# Shaping a nanobody against a bacterial toxin

The target is a bacterial toxin, or possibly one domain of it.

Target sequence: MASYKLSSAAESDLKRIWFRGLDEFGETQADAYYYRFIERFEQLAEQPYIAPAVDDIRQGYRRAVCGVDNIYYRIHGDSIKIMRVLGRQDAQLNL

The binder is a nanobody of 113 residues, with binding loops CDR1, CDR2 and CDR3.

Starting sequence: QVQLVESGGGLVQPGRSLRLSCAASGYINEHDILAWYRQAPGKQRELVASIPYFGFTYYADSVKGRFTISRDNGKNTVYLQMNSLKPEDTAVYYCNVRLKKYWGQGTQVTVSS

Here is the predicted structure of the unmutated complex.
Amino acid sequence: MASYKLSSAAESDLKRIWFRGLDEFGETQADAYYYRFIERFEQLAEQPYIAPAVDDIRQGYRRAVCGVDNIYYRIHGDSIKIMRVLGRQDAQLNL
Amino acid sequence: QVQLVESGGGLVQPGRSLRLSCAASGYINEHDILAWYRQAPGKQRELVASIPYFGFTYYADSVKGRFTISRDNGKNTVYLQMNSLKPEDTAVYYCNVRLKKYWGQGTQVTVSS
């Protein structure tokens, strides 16, 4: 089974996104959006090369879209590591 | 494919504590959100608490400060520590994987003087 792991920074990113969703839309919507990320992580673990490399942004990273956010990850042997989850505007300013 | 079994319910006096456990068999993604719900007779099932993988928790206002949810991913188990119990907490308590169909049979909690 292909697998993924989250960096501590990516865990913090998801936590921030979940709390923002809770505050703005309520728990059911925040949970639903969170599960979109989990499903996307599983898909990327199964097909690690499907998303484009973004070495010009950060060497060794790939970028996949999920909702209004981007998932930044690296391929690590038989698995992937989710490095950051950032809003599209945030990625341009903060990576 | 997933079986959930709640335990730890019982009859207690107001002000006492109980600890509920929910053991899961079968596959649960370690990043799934685990939750406790409760249902009193004649009422809709309501969310009591939920816990994502990274340990941060959500609580219904009626239980904040009194209940604590926790999880042990090594044992596929979620817990609900219920302190300062009130008669209003009387219900069947269920664990669930949030937004998924996996429900247990529930455990009765009765708080009565």

Residues are numbered sequentially along each chain, not by an antibody scheme. The site on the toxin is mostly helical. It includes the hydrophobic Leu14, Trp18, Phe19, Leu22, Tyr34, Tyr35 and Ile38, and the acidic Glu11, Glu27, Asp31, Glu39 and Glu42. A strand adds Tyr4 and Leu6.

Every structure and binding outcome described here is computed, and none is measured. Each round mutates the running best, initially the starting design, and is compared with it.

## The acidic patch at Glu27 and Asp31

Problem (round 1): Could S50H and Y58R together cost the binder some of its grip on the target?

Solution: Yes, the predicted grip loosens. In the running best, CDR2's Ser50 hydrogen-bonds to the toxin's Glu27, and Tyr58 rests against Glu27 and Leu22. The variant cannot be placed reliably, so its contacts are unknown and neither mutation can be singled out. It is set aside.

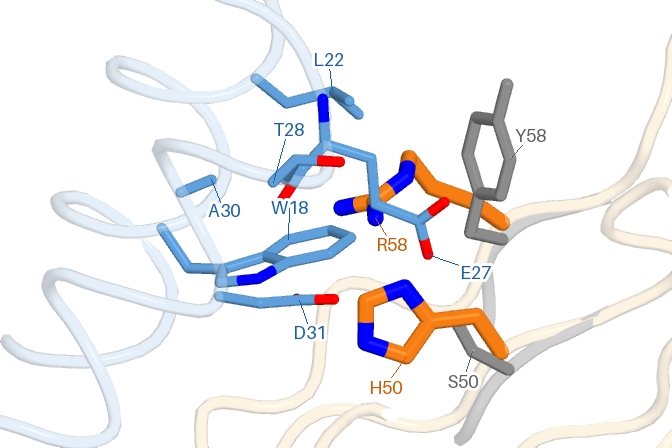
S50H and Y58R, with the variant laid onto the earlier pose near the toxin's Leu22 and Glu27; old side chains are gray, new ones orange and target residues blue. Here and below, any dashes link polar atoms that lie close in one sampled model; the text goes by what most predictions agree on, which may be fewer bonds.

Problem (round 2): Could you say whether R98F is a favourable change for binding?

Solution: No, it is predicted to be unfavourable. Arg98, in CDR3, forms salt bridges with the toxin's Glu27 and Asp31 and a backbone hydrogen bond with Tyr35. The variant's position on the toxin is uncertain, but an uncharged ring cannot pair with carboxylates, which probably accounts for the loss. Arg98 stays.

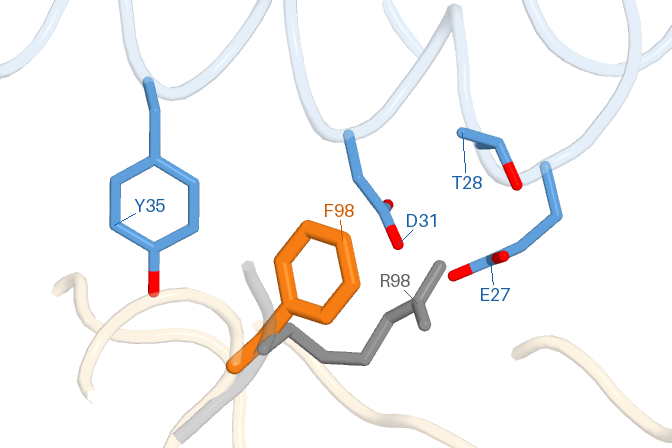
R98F beside the toxin's Glu27, Asp31 and Tyr35.

## The helix face around Tyr35

Problem (round 3): Is D32Y harmful or helpful?

Solution: Helpful, according to the prediction. CDR1's Asp32 only leans on the toxin's Tyr35. Tyrosine keeps that contact, reaches Ile38 and hydrogen-bonds to Glu42. Elsewhere, the binder's Arg98 gains a hydrogen bond to Thr28, and its Lys100 a salt bridge with Glu39. Removing a negative charge near an acidic surface may also help. This variant becomes the running best.

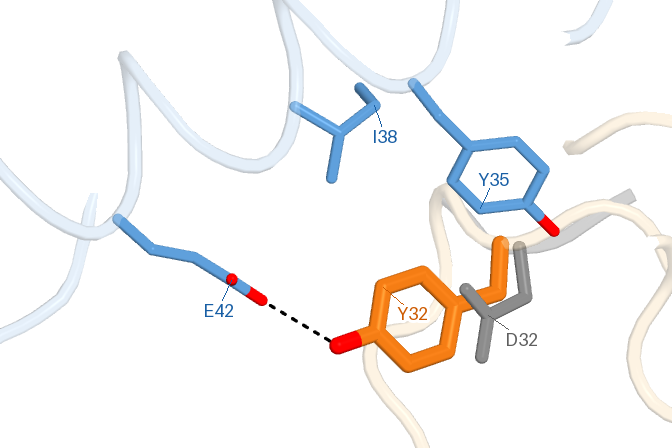
D32Y with the toxin's Tyr35, Ile38 and Glu42.

Problem (round 4): Would the Y32R variant bind less well than the running best?

Solution: Yes, it is expected to bind less well. Arginine still touches the toxin's Tyr35 and forms a salt bridge with Glu42, but gives up Ile38. The binder's Tyr53 gains contact with Glu11, while Arg98 loses its hydrogen bonds to Thr28 and Tyr35, and Leu99 leaves Asp31. The ring's packing seems worth more than a complementary charge, and Tyr32 stays.

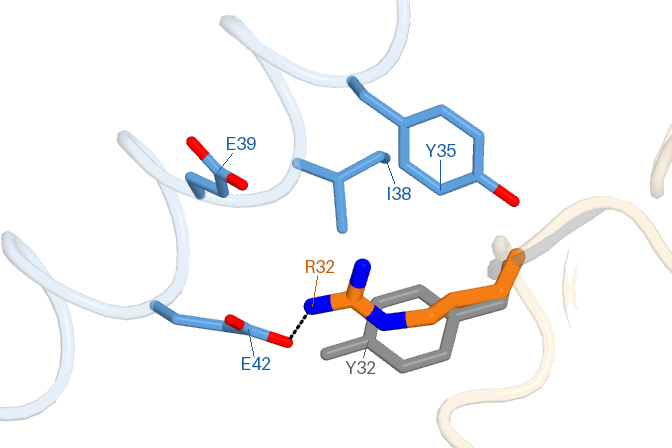
Y32R among the toxin's Tyr35, Ile38, Glu39 and Glu42.

Problem (round 5): If I introduce K100H, does binding go down?

Solution: No, predicted binding holds about steady. CDR3's Lys100 lies against the toxin's Tyr35 and pairs with Glu39, whereas histidine makes no lasting contact. The salt bridge apparently contributes little, as is common for charge pairs exposed to water. The running best is unchanged.

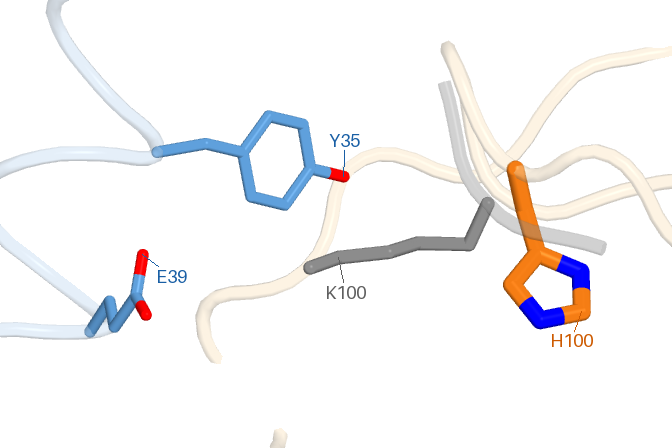
K100H near the toxin's Tyr35 and Glu39.

Problem (round 6): What is the impact of I33Y on binding strength?

Solution: Predicted binding strength decreases. CDR1's Ile33 nestles against the toxin's Asp31, Tyr34 and Tyr35, with a backbone hydrogen bond to Tyr35. Tyrosine retains only the packing on Tyr35, and the binder shifts. Its Tyr53 and Phe54 pick up Glu11 and Trp18 respectively, but Tyr32 leaves Tyr35, and Phe56 leaves Trp18 and Phe19. The ring probably fits this spot poorly, and Ile33 stays.

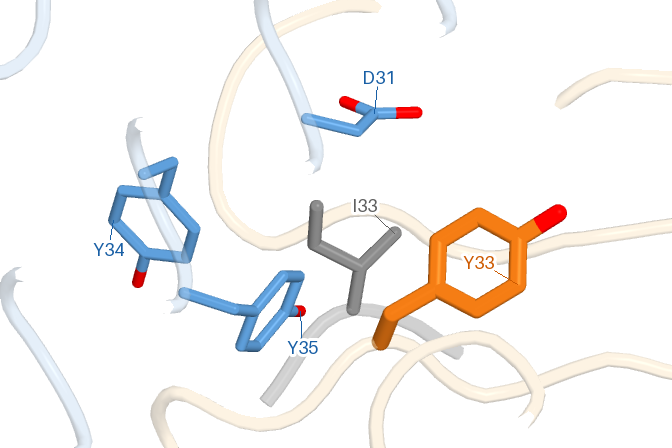
I33Y against the toxin's Asp31, Tyr34 and Tyr35.

Problem (round 7): Could K100Y cost the binder some of its grip?

Solution: No, the modelled grip stays about as before. Tyrosine does not replace the lysine's contacts with the toxin's Tyr35 and Glu39, and the binder's Arg98 loses its hydrogen bond to Thr28. As with histidine, the position looks tolerant. With nothing gained, Lys100 remains.

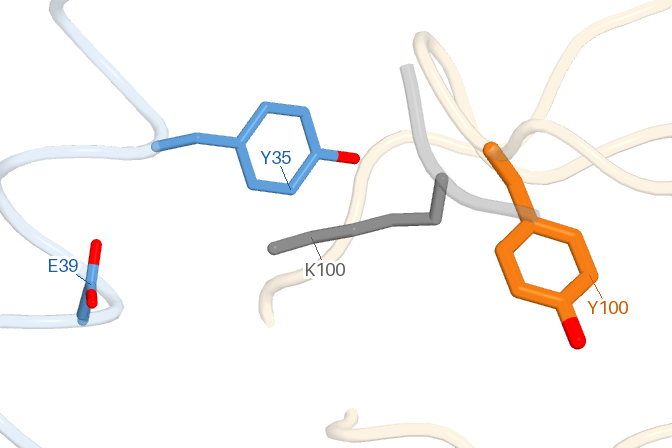
K100Y near the toxin's Tyr35 and Glu39.

## Tyr34 and the neighbouring strand

Problem (round 8): Is Y32M combined with Y53F a favourable change for binding?

Solution: No, the pair is computed to be unfavourable. Methionine merely grazes the toxin's Tyr35, without the tyrosine's hold on Ile38 and Glu42. In CDR2, Phe53 settles against Tyr34, which Tyr53 only brushed. The binder's Asn29 also loses its hydrogen bonds to Tyr4 and Glu42, and His31 leaves Leu6. A weakened CDR1 is a plausible cause, though the mutations are not separated. Neither is kept.

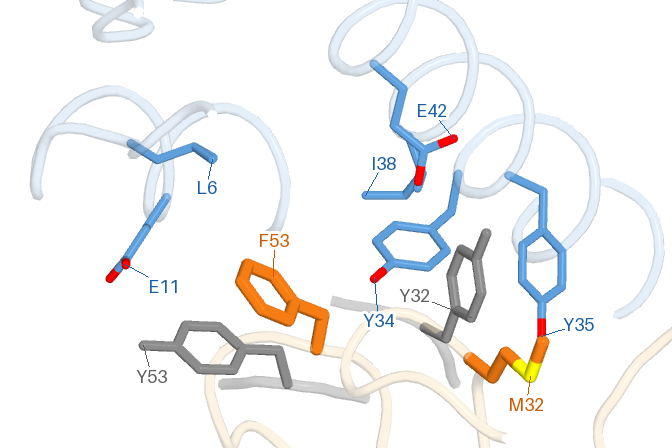
Y32M and Y53F with the toxin's Tyr34, Tyr35, Ile38 and Glu42.

Problem (round 9): Are I33T and F54W together harmful or helpful?

Solution: Harmful, by the prediction. The smaller, more polar threonine holds none of Ile33's contacts with the toxin's Asp31, Tyr34 and Tyr35. In CDR2, Trp54 covers Leu14, Lys15 and Tyr34 as Phe54 did, but misses Glu11. The binder's Arg98 loses its hydrogen bonds to Thr28 and Tyr35. Position 33 is the likelier source of harm, but this pair cannot establish that. Both mutations are dropped.

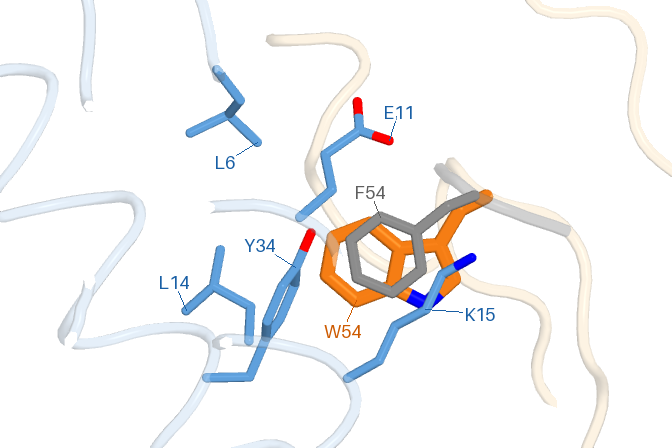
F54W beside the toxin's Glu11, Leu14, Lys15 and Tyr34.

Problem (round 10): Would a variant with H31D and L99F bind less well than the running best?

Solution: No, it is expected to bind about as well. At CDR1 position 31, aspartate keeps the histidine's hydrogen bond to the toxin's Tyr4, its backbone bond to Tyr34 and its contact with Ile38. It no longer packs against Tyr4 or Leu6. In CDR3, Phe99 adds Tyr35 to the leucine's contacts with Asp31 and Ala32. A loss and a gain may be cancelling. The running best stands.

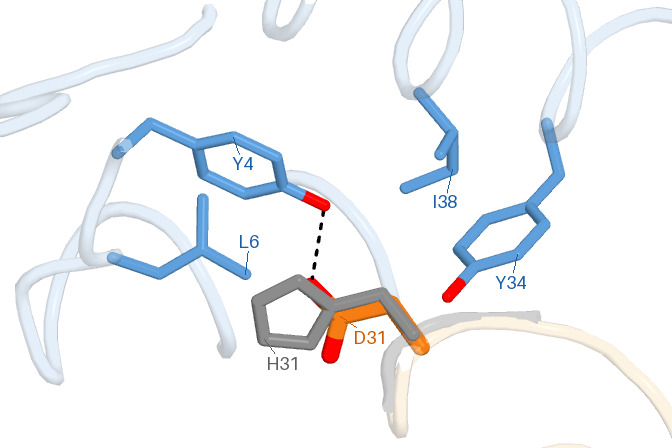
H31D with the toxin's Tyr4, Leu6, Tyr34 and Ile38.

Problem (round 11): If I introduce H31I and R98L, does binding go down?

Solution: Yes, predicted binding drops sharply, and no dependable binding position emerges. Isoleucine cannot make His31's side-chain hydrogen bond to the toxin's Tyr4, and leucine cannot make Arg98's salt bridge with Asp31 or its hydrogen bond to Thr28. Removing polar anchors from separate loops may be too much, though each mutation's share is unknown. Neither is kept.

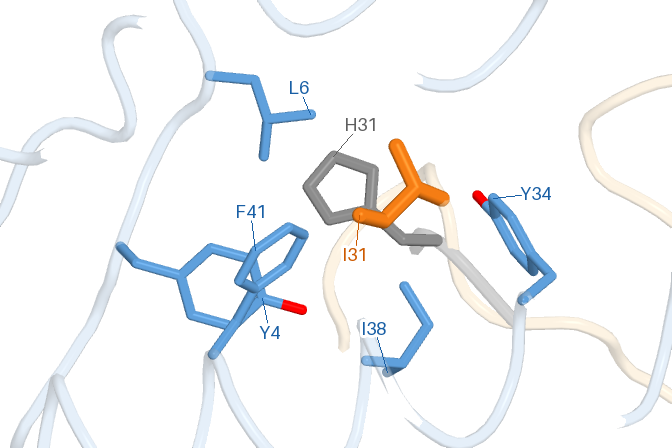
H31I near the toxin's Tyr4, Leu6, Tyr34 and Ile38.

Problem (round 12): How does N29W affect binding strength?

Solution: Computed binding strength decreases. CDR1's Asn29 hydrogen-bonds to the toxin's Tyr4 and Glu42, while tryptophan finds no stable partner. Further away, the binder's Phe56 loses Trp18 and Arg98 loses Thr28. An amide, which can both donate and accept hydrogen bonds, seems to suit this spot better than bulk. Asn29 stays.

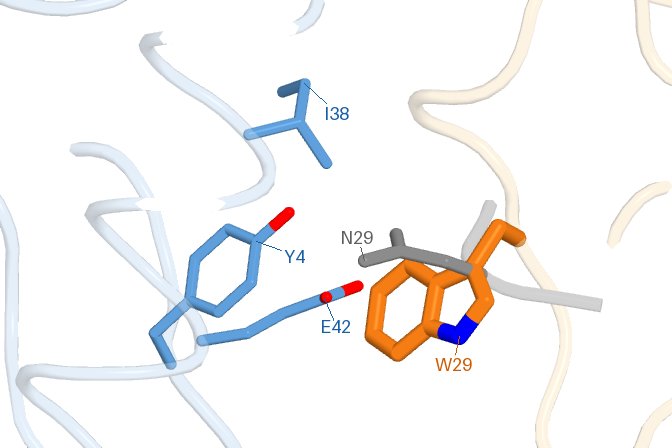
N29W near the toxin's Tyr4, Ile38 and Glu42.

## Where CDR1 and CDR2 flank Tyr34

Problem (round 13): Could Y53G and F54V together cost the binder some of its grip?

Solution: No, the predicted grip tightens. Tyr53 only skims the toxin's Glu11 and Tyr34, and glycine just brushes Tyr34. Valine keeps Phe54's contacts with Glu11 and Tyr34 but not Leu14 or Lys15. The binder's Pro52 now meets Tyr34, while Arg98 loses Thr28. These contacts do not readily explain the gain; perhaps a less bulky loop seats more easily. The mutations enter the running best together, with neither credited alone.

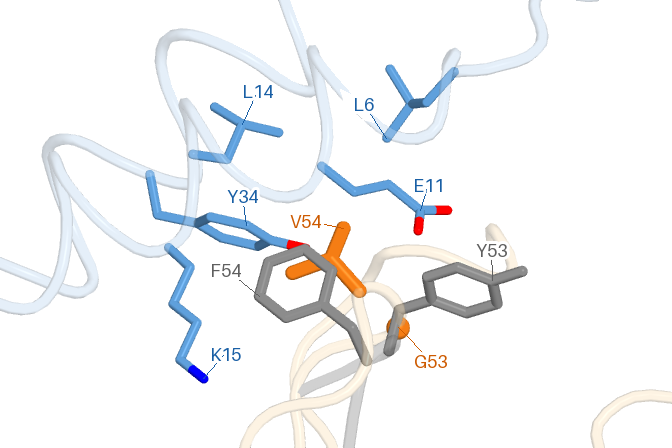
Y53G and F54V with the toxin's Glu11, Leu14, Lys15 and Tyr34.

Problem (round 14): Is H31D on its own a favourable change?

Solution: No, it is predicted to be unfavourable. Aspartate again preserves the hydrogen bonds to the toxin's Tyr4 and Tyr34 and the contact with Ile38, but lacks the ring's packing against Tyr4 and Leu6. That packing probably matters. L99F may have offset its loss in round 10, although CDR2 has changed since then. His31 stays.

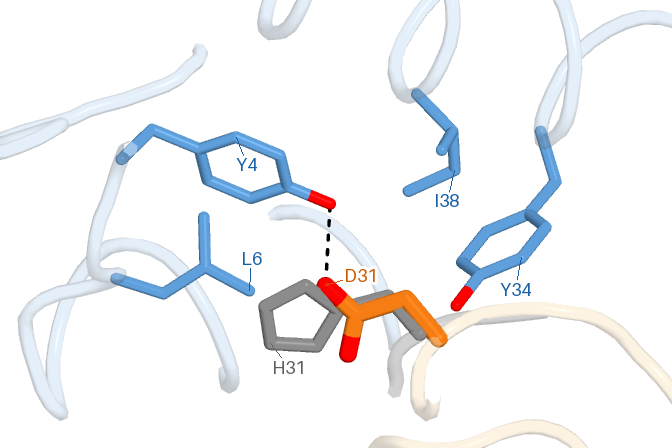
H31D beside the toxin's Tyr4, Leu6, Tyr34 and Ile38.

Problem (round 15): Is the combination of N29T and I33V harmful or helpful?

Solution: Very harmful, in the prediction. Threonine fails to keep Asn29's hydrogen bonds to the toxin's Tyr4 and Glu42. Valine holds Tyr34 and Tyr35 but not Asp31. The binder's His31, Tyr32 and Val54 also lose Leu6, Ile38 and Glu11 respectively. A new backbone hydrogen bond from Gly53 to Tyr34 and packing of Arg98 against Asp31 do not compensate. CDR1 seems sensitive even to modest trimming, and the pair is discarded.

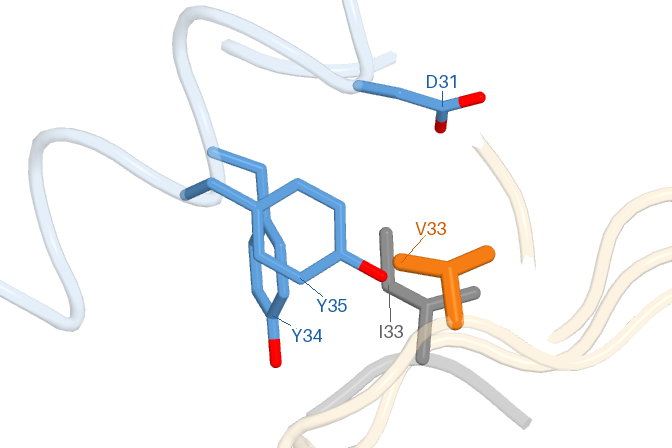
I33V against the toxin's Asp31, Tyr34 and Tyr35.

Problem (round 16): Would the P52G variant bind less well than the running best?

Solution: No, it is predicted to bind far better. CDR2's Pro52 rests on the toxin's Tyr34, and glycine makes no persistent contact. Its neighbours rearrange, however: Val54 reaches Leu14, and Phe56 trades Lys15 for Tyr34. The binder's Arg98 also regains its hydrogen bond to Thr28. Replacing rigid proline with flexible glycine may let the loop fit the surface more closely. This variant becomes the running best.

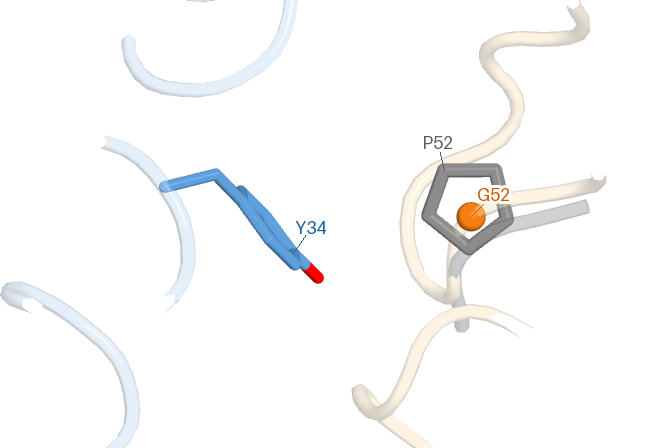
P52G beside the toxin's Tyr34.

## What the toxin wants from a binder

The overall best carries D32Y, P52G, Y53G and F54V. It is predicted to bind far better than the starting design, and its interface is modelled with confidence.

Final sequence: QVQLVESGGGLVQPGRSLRLSCAASGYINEHYILAWYRQAPGKQRELVASIGGVGFTYYADSVKGRFTISRDNGKNTVYLQMNSLKPEDTAVYYCNVRLKKYWGQGTQVTVSS

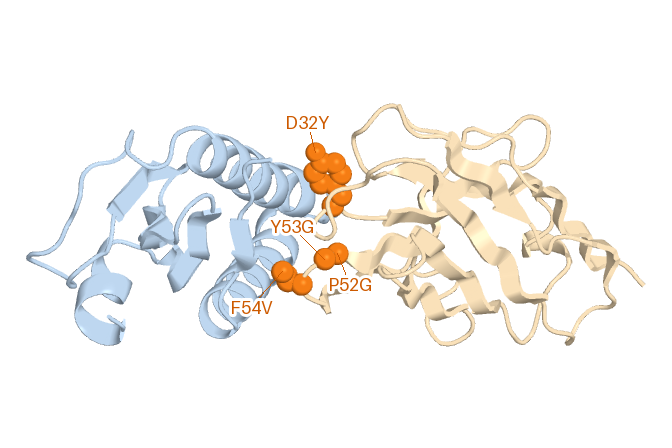
The whole final complex, with the toxin pale blue, the nanobody pale orange and the side chains that differ from the start as orange spheres.

In CDR1, the predictions favour a close fit. The binder's Asn29 supplies an amide for the toxin's Tyr4 and Glu42, and His31 a polar ring against Tyr4, Leu6 and Ile38. Tyr32 spans Tyr35, Ile38 and Glu42, while Ile33 puts a branched hydrophobic side chain against Asp31, Tyr34 and Tyr35.

In CDR2, they favour glycines at 52 and 53, followed by hydrophobic side chains. Val54 meets the toxin's Glu11, Leu14 and Lys15, Phe56 covers Trp18, Phe19 and Tyr34, and Tyr58 lies on Trp18, Leu22 and Glu27.

In CDR3, they favour arginine at 98, facing the toxin's Glu27 and Asp31, with a hydrophobic residue at 99 beside Ala32 and Tyr35. Position 100 tolerates histidine or tyrosine as well as lysine.

The predictions argue against hydrophobic replacements for Arg98, a large ring at 29 or 33, aspartate alone at 31 and a rigid proline at 52. Although the site is acidic, they give no support to trading well-packed tyrosines for positive charge.